A minibinder against the ribonuclease E inhibitor RraB

Target, RraB from Antarcticibacterium: MKYLNRIVISLFKSLGGNMMEKHPITHWFYFQEKKDLLKFEVHMNQIGFSTMGKDLERKSANDKFLLIVGRVEKLNEDSINFDTEDFIEIAAEYRGEYDGWETQIDN

Starting binder, 72 residues: NEEVSEETIEELEEEARELADEVMRFMMNGEKIRKSSGSFAVIREYRRDARASLRELAETLMLIAELKRRLQ

The two are predicted to dock like this:
């Protein structure tokens, strides 16, 4: 995870991203069960993340439910490394999978 | 043998640039696609492809670094 985070931060900077400003950062989670997703969402909201999106439709047996949470913060490598490691563990407690973070470059 | 190694590194660097471009396109366009389509199915697939490219980029960059180290 840390090496992937470093690459994404490098690409963010190459696209003109300003590391001294706060940006919306979204975190993407997948769940097999709706109830686990909803319990996890409550927890994440309680610790300061806003729900940015949910997909609770299952098109096939292999599709998982999606939760996207986010907050506005500075993109700092040490902070994002800590959060991504923490989120892997938290998601697993709810039988979910953390699938990384995104931030968008908006012109 | 050094020439072969340098040519291999150049090919991997070109592949890395192509993979980086795919990741950067998602960073620039993903939210716009999500908003315009109104569909999580489209953005999930787009992001899945971008994440796959990111992982492959990481592997390629690690290989490039190792090959360059061996030339020293």
């Amino acid at each position: 995870m840390k090496y992937l985070n470093r690459i994404v931060i490098s690409l963010f900077k190459s696209l003109g991203g300003n590391m001294m400003e706060k940006h919306p950062i979204t975190h993407w989670f997948y769940f097999q069960e709706k109830k686990d997703l909803l319990k996890f969402e409550v927890h994440m909201n309680q610790i300061g993340f806003s729900t940015m999106g949910k997909d609770l439709e299952r098109k096939s047996a292999n599709d998982k439910f999606l939760l996207i949470v986010g907050r506005v913060e500075k993109l700092n490598e040490d902070s994002i490394n800590f959060d991504t490691e923490d989120f892997i563990e938290i998601a697993a407690e709810y039988r979910g999978e953390y699938d990384g973070w995104e931030t968008q470059i908006d012109n | 043998n050094e020439e072969v190694s340098e040519e291999t590194i150049e090919e991997l660097e070109e592949e890395a640039r192509e993979l980086a471009d795919e990741v950067m396109r998602f960073m620039m366009n993903g939210e716009k696609i999500r908003k315009s389509s109104g569909s999580f199915a489209v953005i999930r697939e787009y992001r899945r492809d971008a994440r796959a490219s990111l992982r492959e980029l990481a592997e390629t960059l690690m290989l490039i670094a190792e090959l360059k180290r061996r030339l020293q």

The site on RraB combined a hydrophobic helical surface, running from Tyr3 to Leu15, with strands bearing aromatic Trp28 and Tyr30 and acidic Asp55, Asp99 and Glu102, followed by a loop through Thr103 and Ile105. The binder met it with two helices. All structures and outcomes here are computational predictions, and none came from an assay. Each mutant was built on, and compared with, the best design so far, called the reference.

E31H/R47L/M62Q gave a large predicted loss, with no reliable binding pose. In the starting binder, Arg47 had rested on the target's Trp28 and formed salt bridges with Asp99 and Glu102, which leucine cannot do. That is a plausible cause, although the binder's Glu31 and Met62, which had contacted the target's Gln104 and Tyr3, changed too.

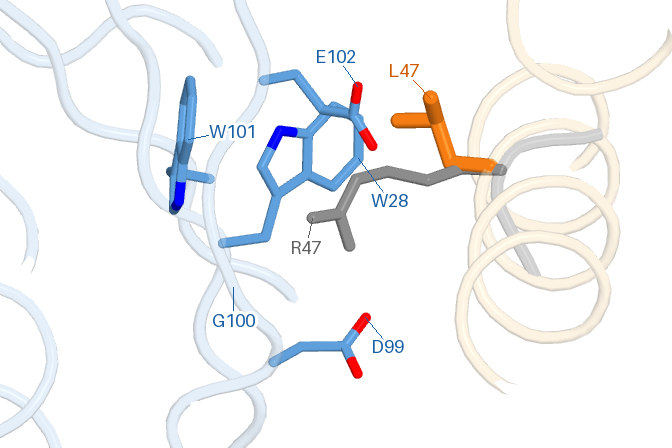
R47L near the target's Trp28, Asp99 and Glu102, with the old side chain gray, the new one orange and target residues blue. Dashes in these pictures mark polar contacts in a single prediction; the discussion ignores those that don't recur across predictions.

The predicted effect of M28L was positive. On the binder's first helix, Met28 had touched the target's Leu15, whereas Leu28 touched both Leu15 and Ile105, suggesting that a branched side chain fitted this hydrophobic spot better. Binder Arg34 also gained contact with the target's Trp28 and a salt bridge to Glu102, while a backbone hydrogen bond from binder Met27 to target Ile105 disappeared. This mutant became the reference.

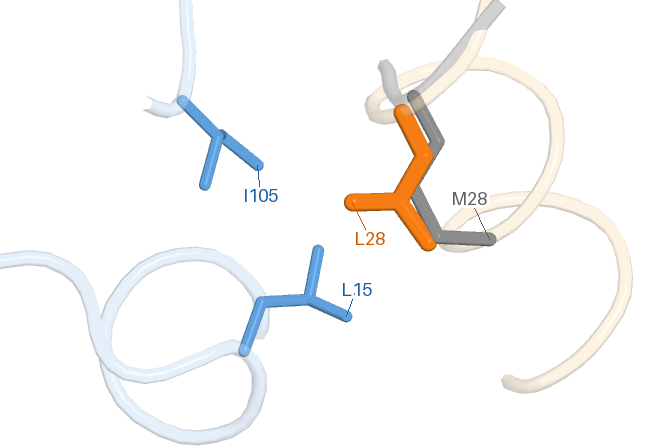
M28L beside the target's Leu15 and Ile105.

R44F/R51L, on the second helix, brought a large predicted loss. Binder Arg44 had formed a salt bridge with the target's Asp55 and a hydrogen bond to the Lys64 backbone; phenylalanine instead lay against Tyr30, Ala61 and Asn62. Binder Leu51 only grazed the target's Asp99, whose backbone Arg51 had bonded to. Either the bulky ring or the removal of both positive charges from an acidic surface could have been responsible.

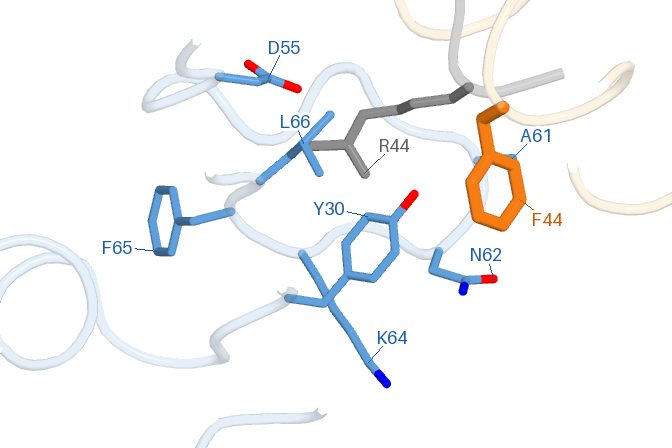
R44F among the target's Tyr30, Asp55, Ala61, Asn62 and Lys64.

For M27F/R44Q the predicted effect was strongly negative, and no dependable pose emerged. Binder Met27 had nestled among the target's Val8, Leu11, Phe12, Leu15 and Ile105, where a rigid ring may fit less well than a flexible chain. The share owed to replacing binder Arg44 could not be separated.

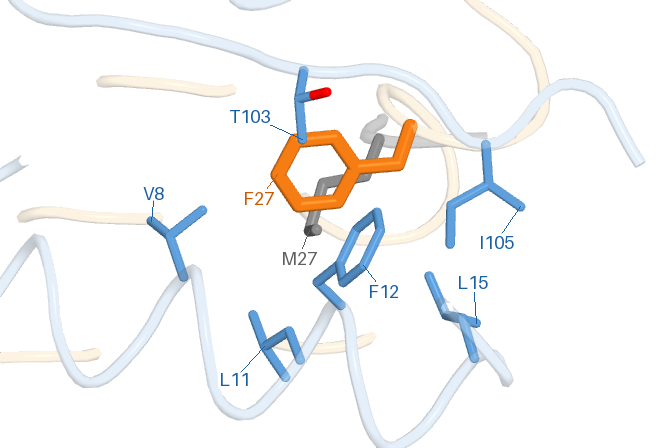
M27F with the target's Val8, Leu11, Phe12, Leu15 and Ile105.

M27Q/L28Y/R47H produced a predicted loss. Binder Gln27 gave up methionine's hydrophobic contacts for a hydrogen bond to the target's Thr103 backbone, and binder Tyr28 lay against Ile105 and Asn107 without reaching Leu15. Binder His47 stayed on the target's Trp28 and hydrogen-bonded to Asp99 and Glu102, but lacked arginine's salt bridges. The new polar contacts apparently did not repay the lost packing and charge pairing.

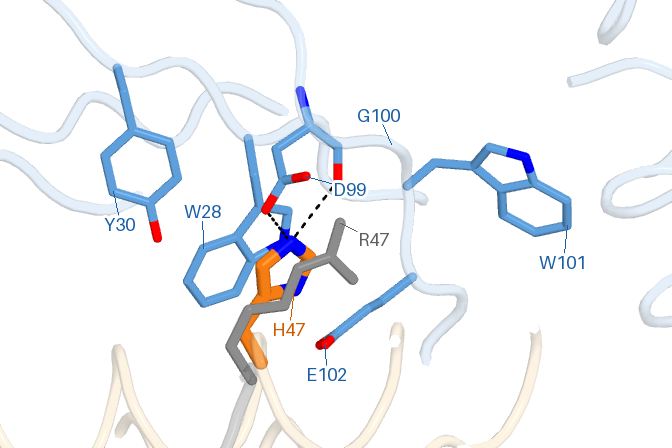
R47H near the target's Trp28, Asp99 and Glu102.

With A41Q/R47N/L54R came a large predicted loss and no trustworthy pose. Binder Ala41 had made no lasting target contact, but the other substitutions looked costly: position 47 became short and neutral beside the target's acids, and position 54 became charged where leucine had sat against the target's Leu4, Ile7 and Val8.

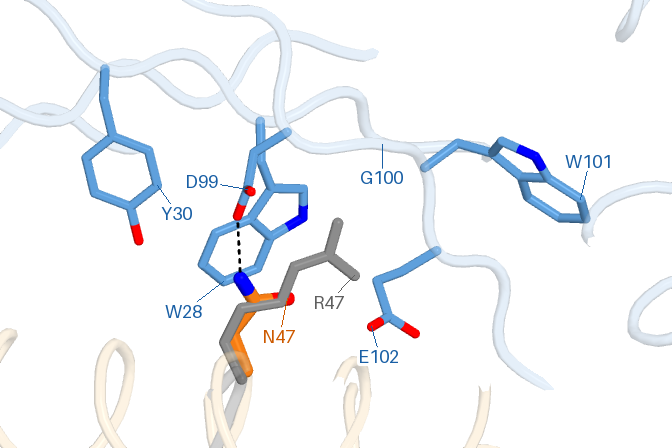
R47N with the target's Trp28, Asp99 and Glu102.

The predicted effect of L28H/E31P/F40L was negative. Binder His28 hydrogen-bonded to the target's Asn107 in place of leucine's packing against Leu15 and Ile105. Binder Pro31 hardly reached the target's Gln104 and may have strained the first helix, where Arg34 lost its contacts with the target's Trp28 and Glu102. At binder position 40, leucine kept phenylalanine's contacts with the target's Lys54 and Asp55 but exchanged Leu66 for Gly53.

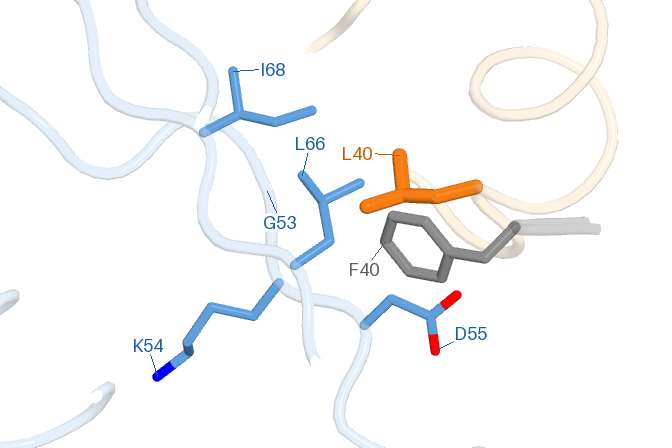
F40L beside the target's Gly53, Lys54, Asp55 and Leu66.

F40L/A41E led to a large predicted loss. Binder Glu41 gained a salt bridge with the target's Lys59, while Leu40 retained only Asp55. On the other helix, binder Met27 came away from the target's Leu11, Phe12 and Leu15, which suggests that the new charge pair did not compensate for a disturbed hydrophobic fit.

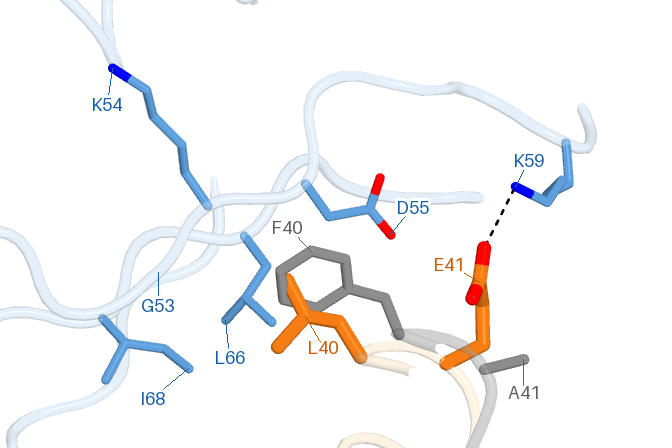
F40L/A41E with the target's Lys54, Asp55, Lys59 and Leu66.

G30K/F40M yielded a predicted gain. Binder Gly30 had held no persistent contact in the reference, whereas lysine reached the target's Thr103 backbone with a hydrogen bond. Binder Met40 kept contact with the target's Asp55 and Leu66, though not Lys54, and binder Arg51 formed a salt bridge with Asp99. The added polar contacts may have helped, but neither substitution was tested alone. Both were carried into the new reference.

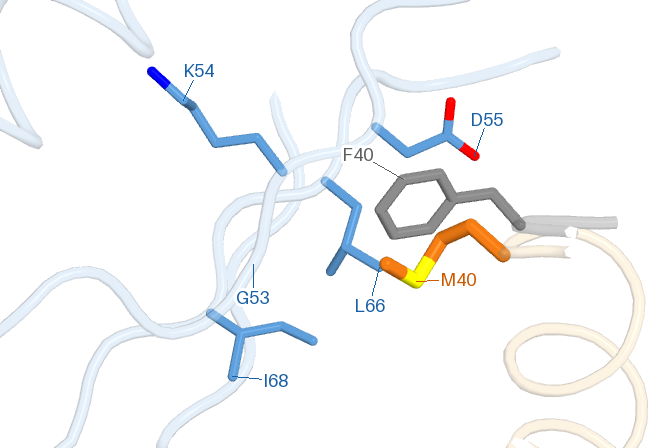
F40M near the target's Lys54, Asp55 and Leu66.

F26Y/A58G left predicted binding essentially unchanged. Binder Tyr26 lay against the target's Glu102 as phenylalanine had, adding a hydrogen bond, and binder Lys30 gained a salt bridge to the same acid. On the second helix, Gly58 only brushed the target's Tyr3, Leu4 and Ile7, where alanine had packed against Tyr3. The reference stayed as it was.

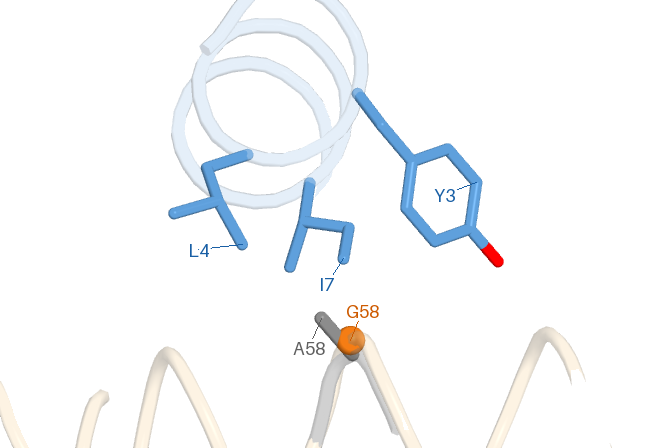
A58G facing the target's Tyr3, Leu4 and Ile7.

The predicted effect of V23L/M27L/K30P was strongly negative, leaving no credible pose. Binder Val23 had touched the target's Leu11, and Met27 had reached Leu11, Phe12, Leu15 and Ile105, a spread that leucine might not match. Proline at binder position 30 removed the side chain that had bonded to the target's Thr103 and, lacking a backbone NH, could have disrupted the helix.

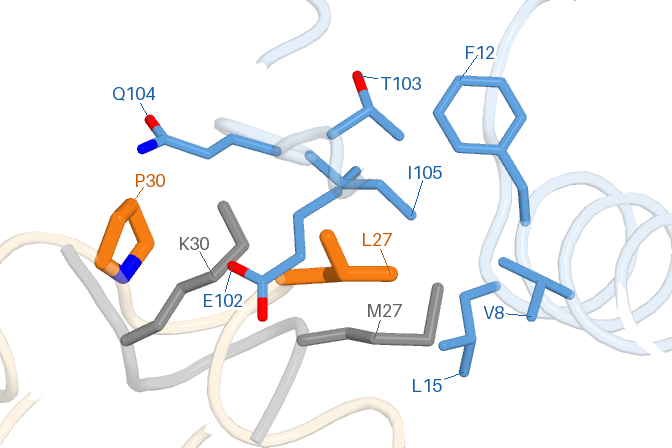
M27L/K30P with the target's Phe12, Leu15, Thr103 and Ile105.

F26Y alone gave neither a predicted gain nor a loss, and was not kept. The new hydroxyl again hydrogen-bonded to the target's Glu102, and binder Lys30 paired with that acid while releasing the Thr103 backbone. One polar contact may simply have been traded for others of similar worth.

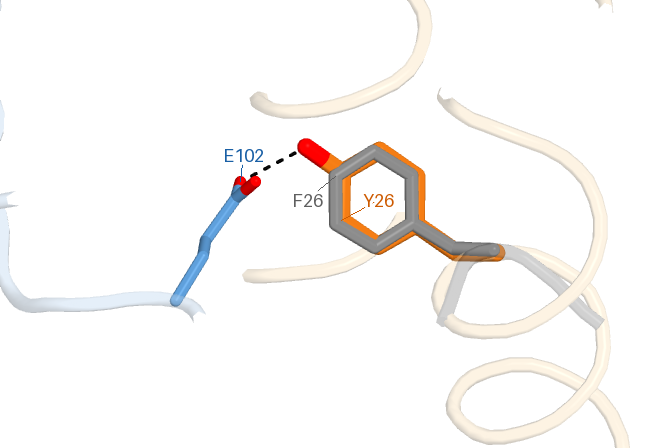
F26Y beside the target's Glu102.

For F26Y/A50Y/A58G the predicted effect was positive, and all three substitutions entered the reference. Binder Tyr26 and Lys30 engaged the target's Glu102, Gly58 again made only slight contacts, and binder Arg34 returned to the target's Trp28. Since F26Y/A58G had been neutral, A50Y appeared to make the difference in this background. Yet binder Tyr50 only just reached the target's Val8, where alanine had no regular contact, so its own contacts did not explain the gain.

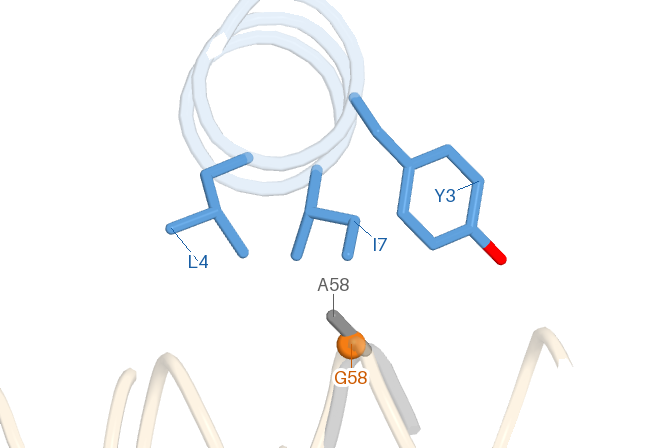
A58G near the target's Tyr3, Leu4 and Ile7.

M40H/Y50A/L57D caused a large predicted loss, and the binder adopted a different pose. Binder His40 sat by the target's Trp28 and Asp99 through Trp101, whereas Met40 had touched Asp55. Binder Asp57 lost leucine's contact with the target's Ile7, and Ala50 lost the light touch on Val8. A charge facing the hydrophobic helix may have helped dislodge the binder.

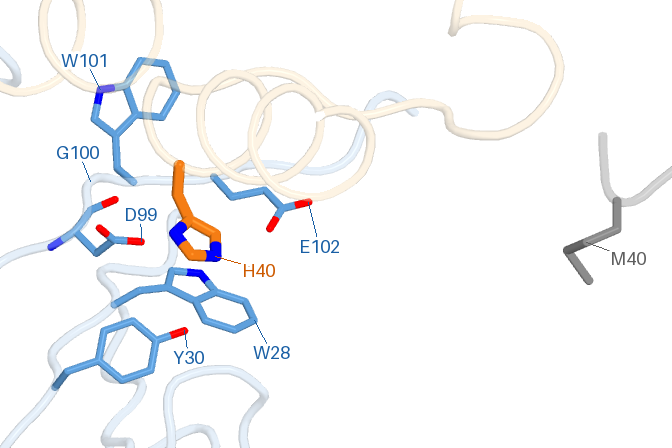
M40H near the target's Trp28, Asp99 and Trp101, with the old binder laid onto the new pose.

R34E/L54F also showed a large predicted loss. Binder Arg34 had lain on the target's Trp28 and paired with Glu102, and glutamate put a like charge beside that acid, making repulsion a likely contributor. Binder Phe54 kept leucine's contacts with the target's Leu4, Ile7 and Val8, but binder Leu57 came off Ile7, so the larger ring may have cost something too.

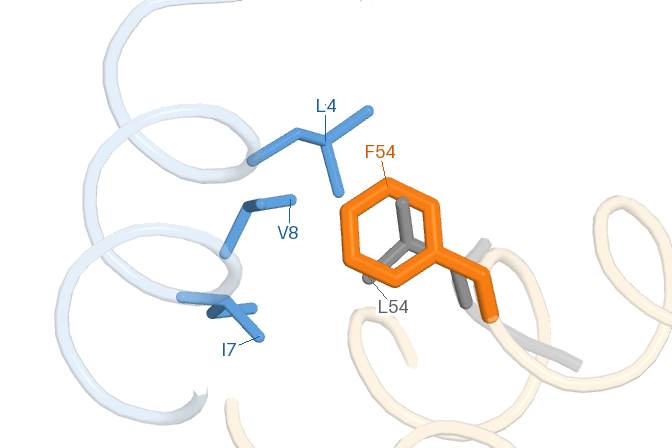
L54F against the target's Leu4, Ile7 and Val8.

The predicted effect of V23L/R44I was neutral, and the reference was retained. Binder Leu23 touched the target's Leu11 just as valine had. Binder Ile44 kept contact with the target's Leu66 but lost Tyr30, the Asp55 salt bridge and the Lys64 backbone bond. Those interactions thus seemed dispensable here, unless Leu23 offset their loss, so the earlier losses involving Arg44 cannot be blamed on its charge alone.

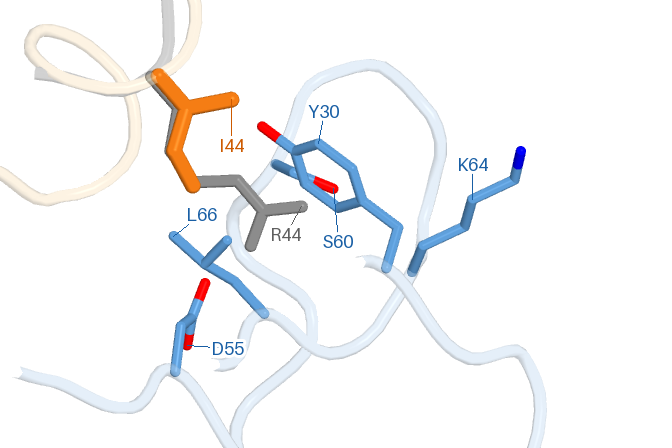
R44I with the target's Tyr30, Asp55, Lys64 and Leu66.

The best design overall carried F26Y/M28L/G30K/F40M/A50Y/A58G. It showed a large predicted gain over the start, and its interface was modelled with confidence.

Final binder: NEEVSEETIEELEEEARELADEVMRYMLNKEKIRKSSGSMAVIREYRRDYRASLRELGETLMLIAELKRRLQ

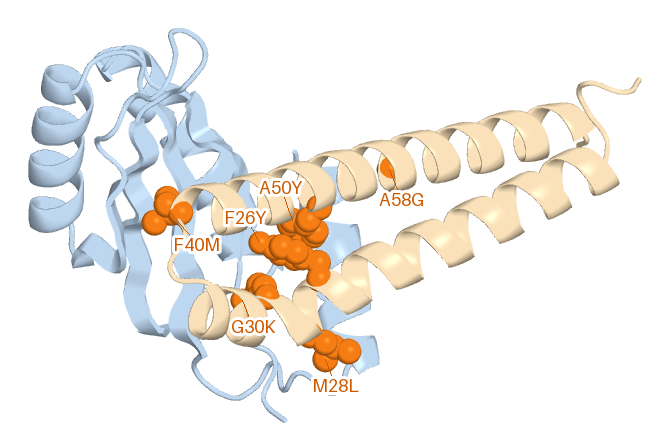
The final complex, with the target pale blue, the binder pale orange and side chains that differ from the start as orange spheres.

The predictions favored a binder that covered the target's hydrophobic helix with aliphatic side chains. Binder Met27 and Leu28 served the end around the target's Leu15 and Ile105, supported by Met24 and by valine or leucine at 23. Binder Leu54, Leu57, Leu61 and Met62 covered the target's Tyr3 to Val8. Every mutant that replaced Met27 showed a predicted loss, though each carried other substitutions.

Around the target's Trp28, Asp99 and Glu102, the predictions favored long, positively charged side chains: binder Arg34, Arg47, Arg51 and Lys30. Methionine at binder position 40 and tyrosine at 50 accompanied predicted gains, while position 26 accepted phenylalanine or tyrosine and position 44 tolerated isoleucine alongside V23L. The features to avoid, inferred mostly from combined substitutions, were polar or charged groups facing the hydrophobic helix, an acid beside the target's Glu102, and proline in the binder's first helix. An extra hydrogen bond or salt bridge did not by itself ensure a predicted gain, particularly when hydrophobic packing was lost with it.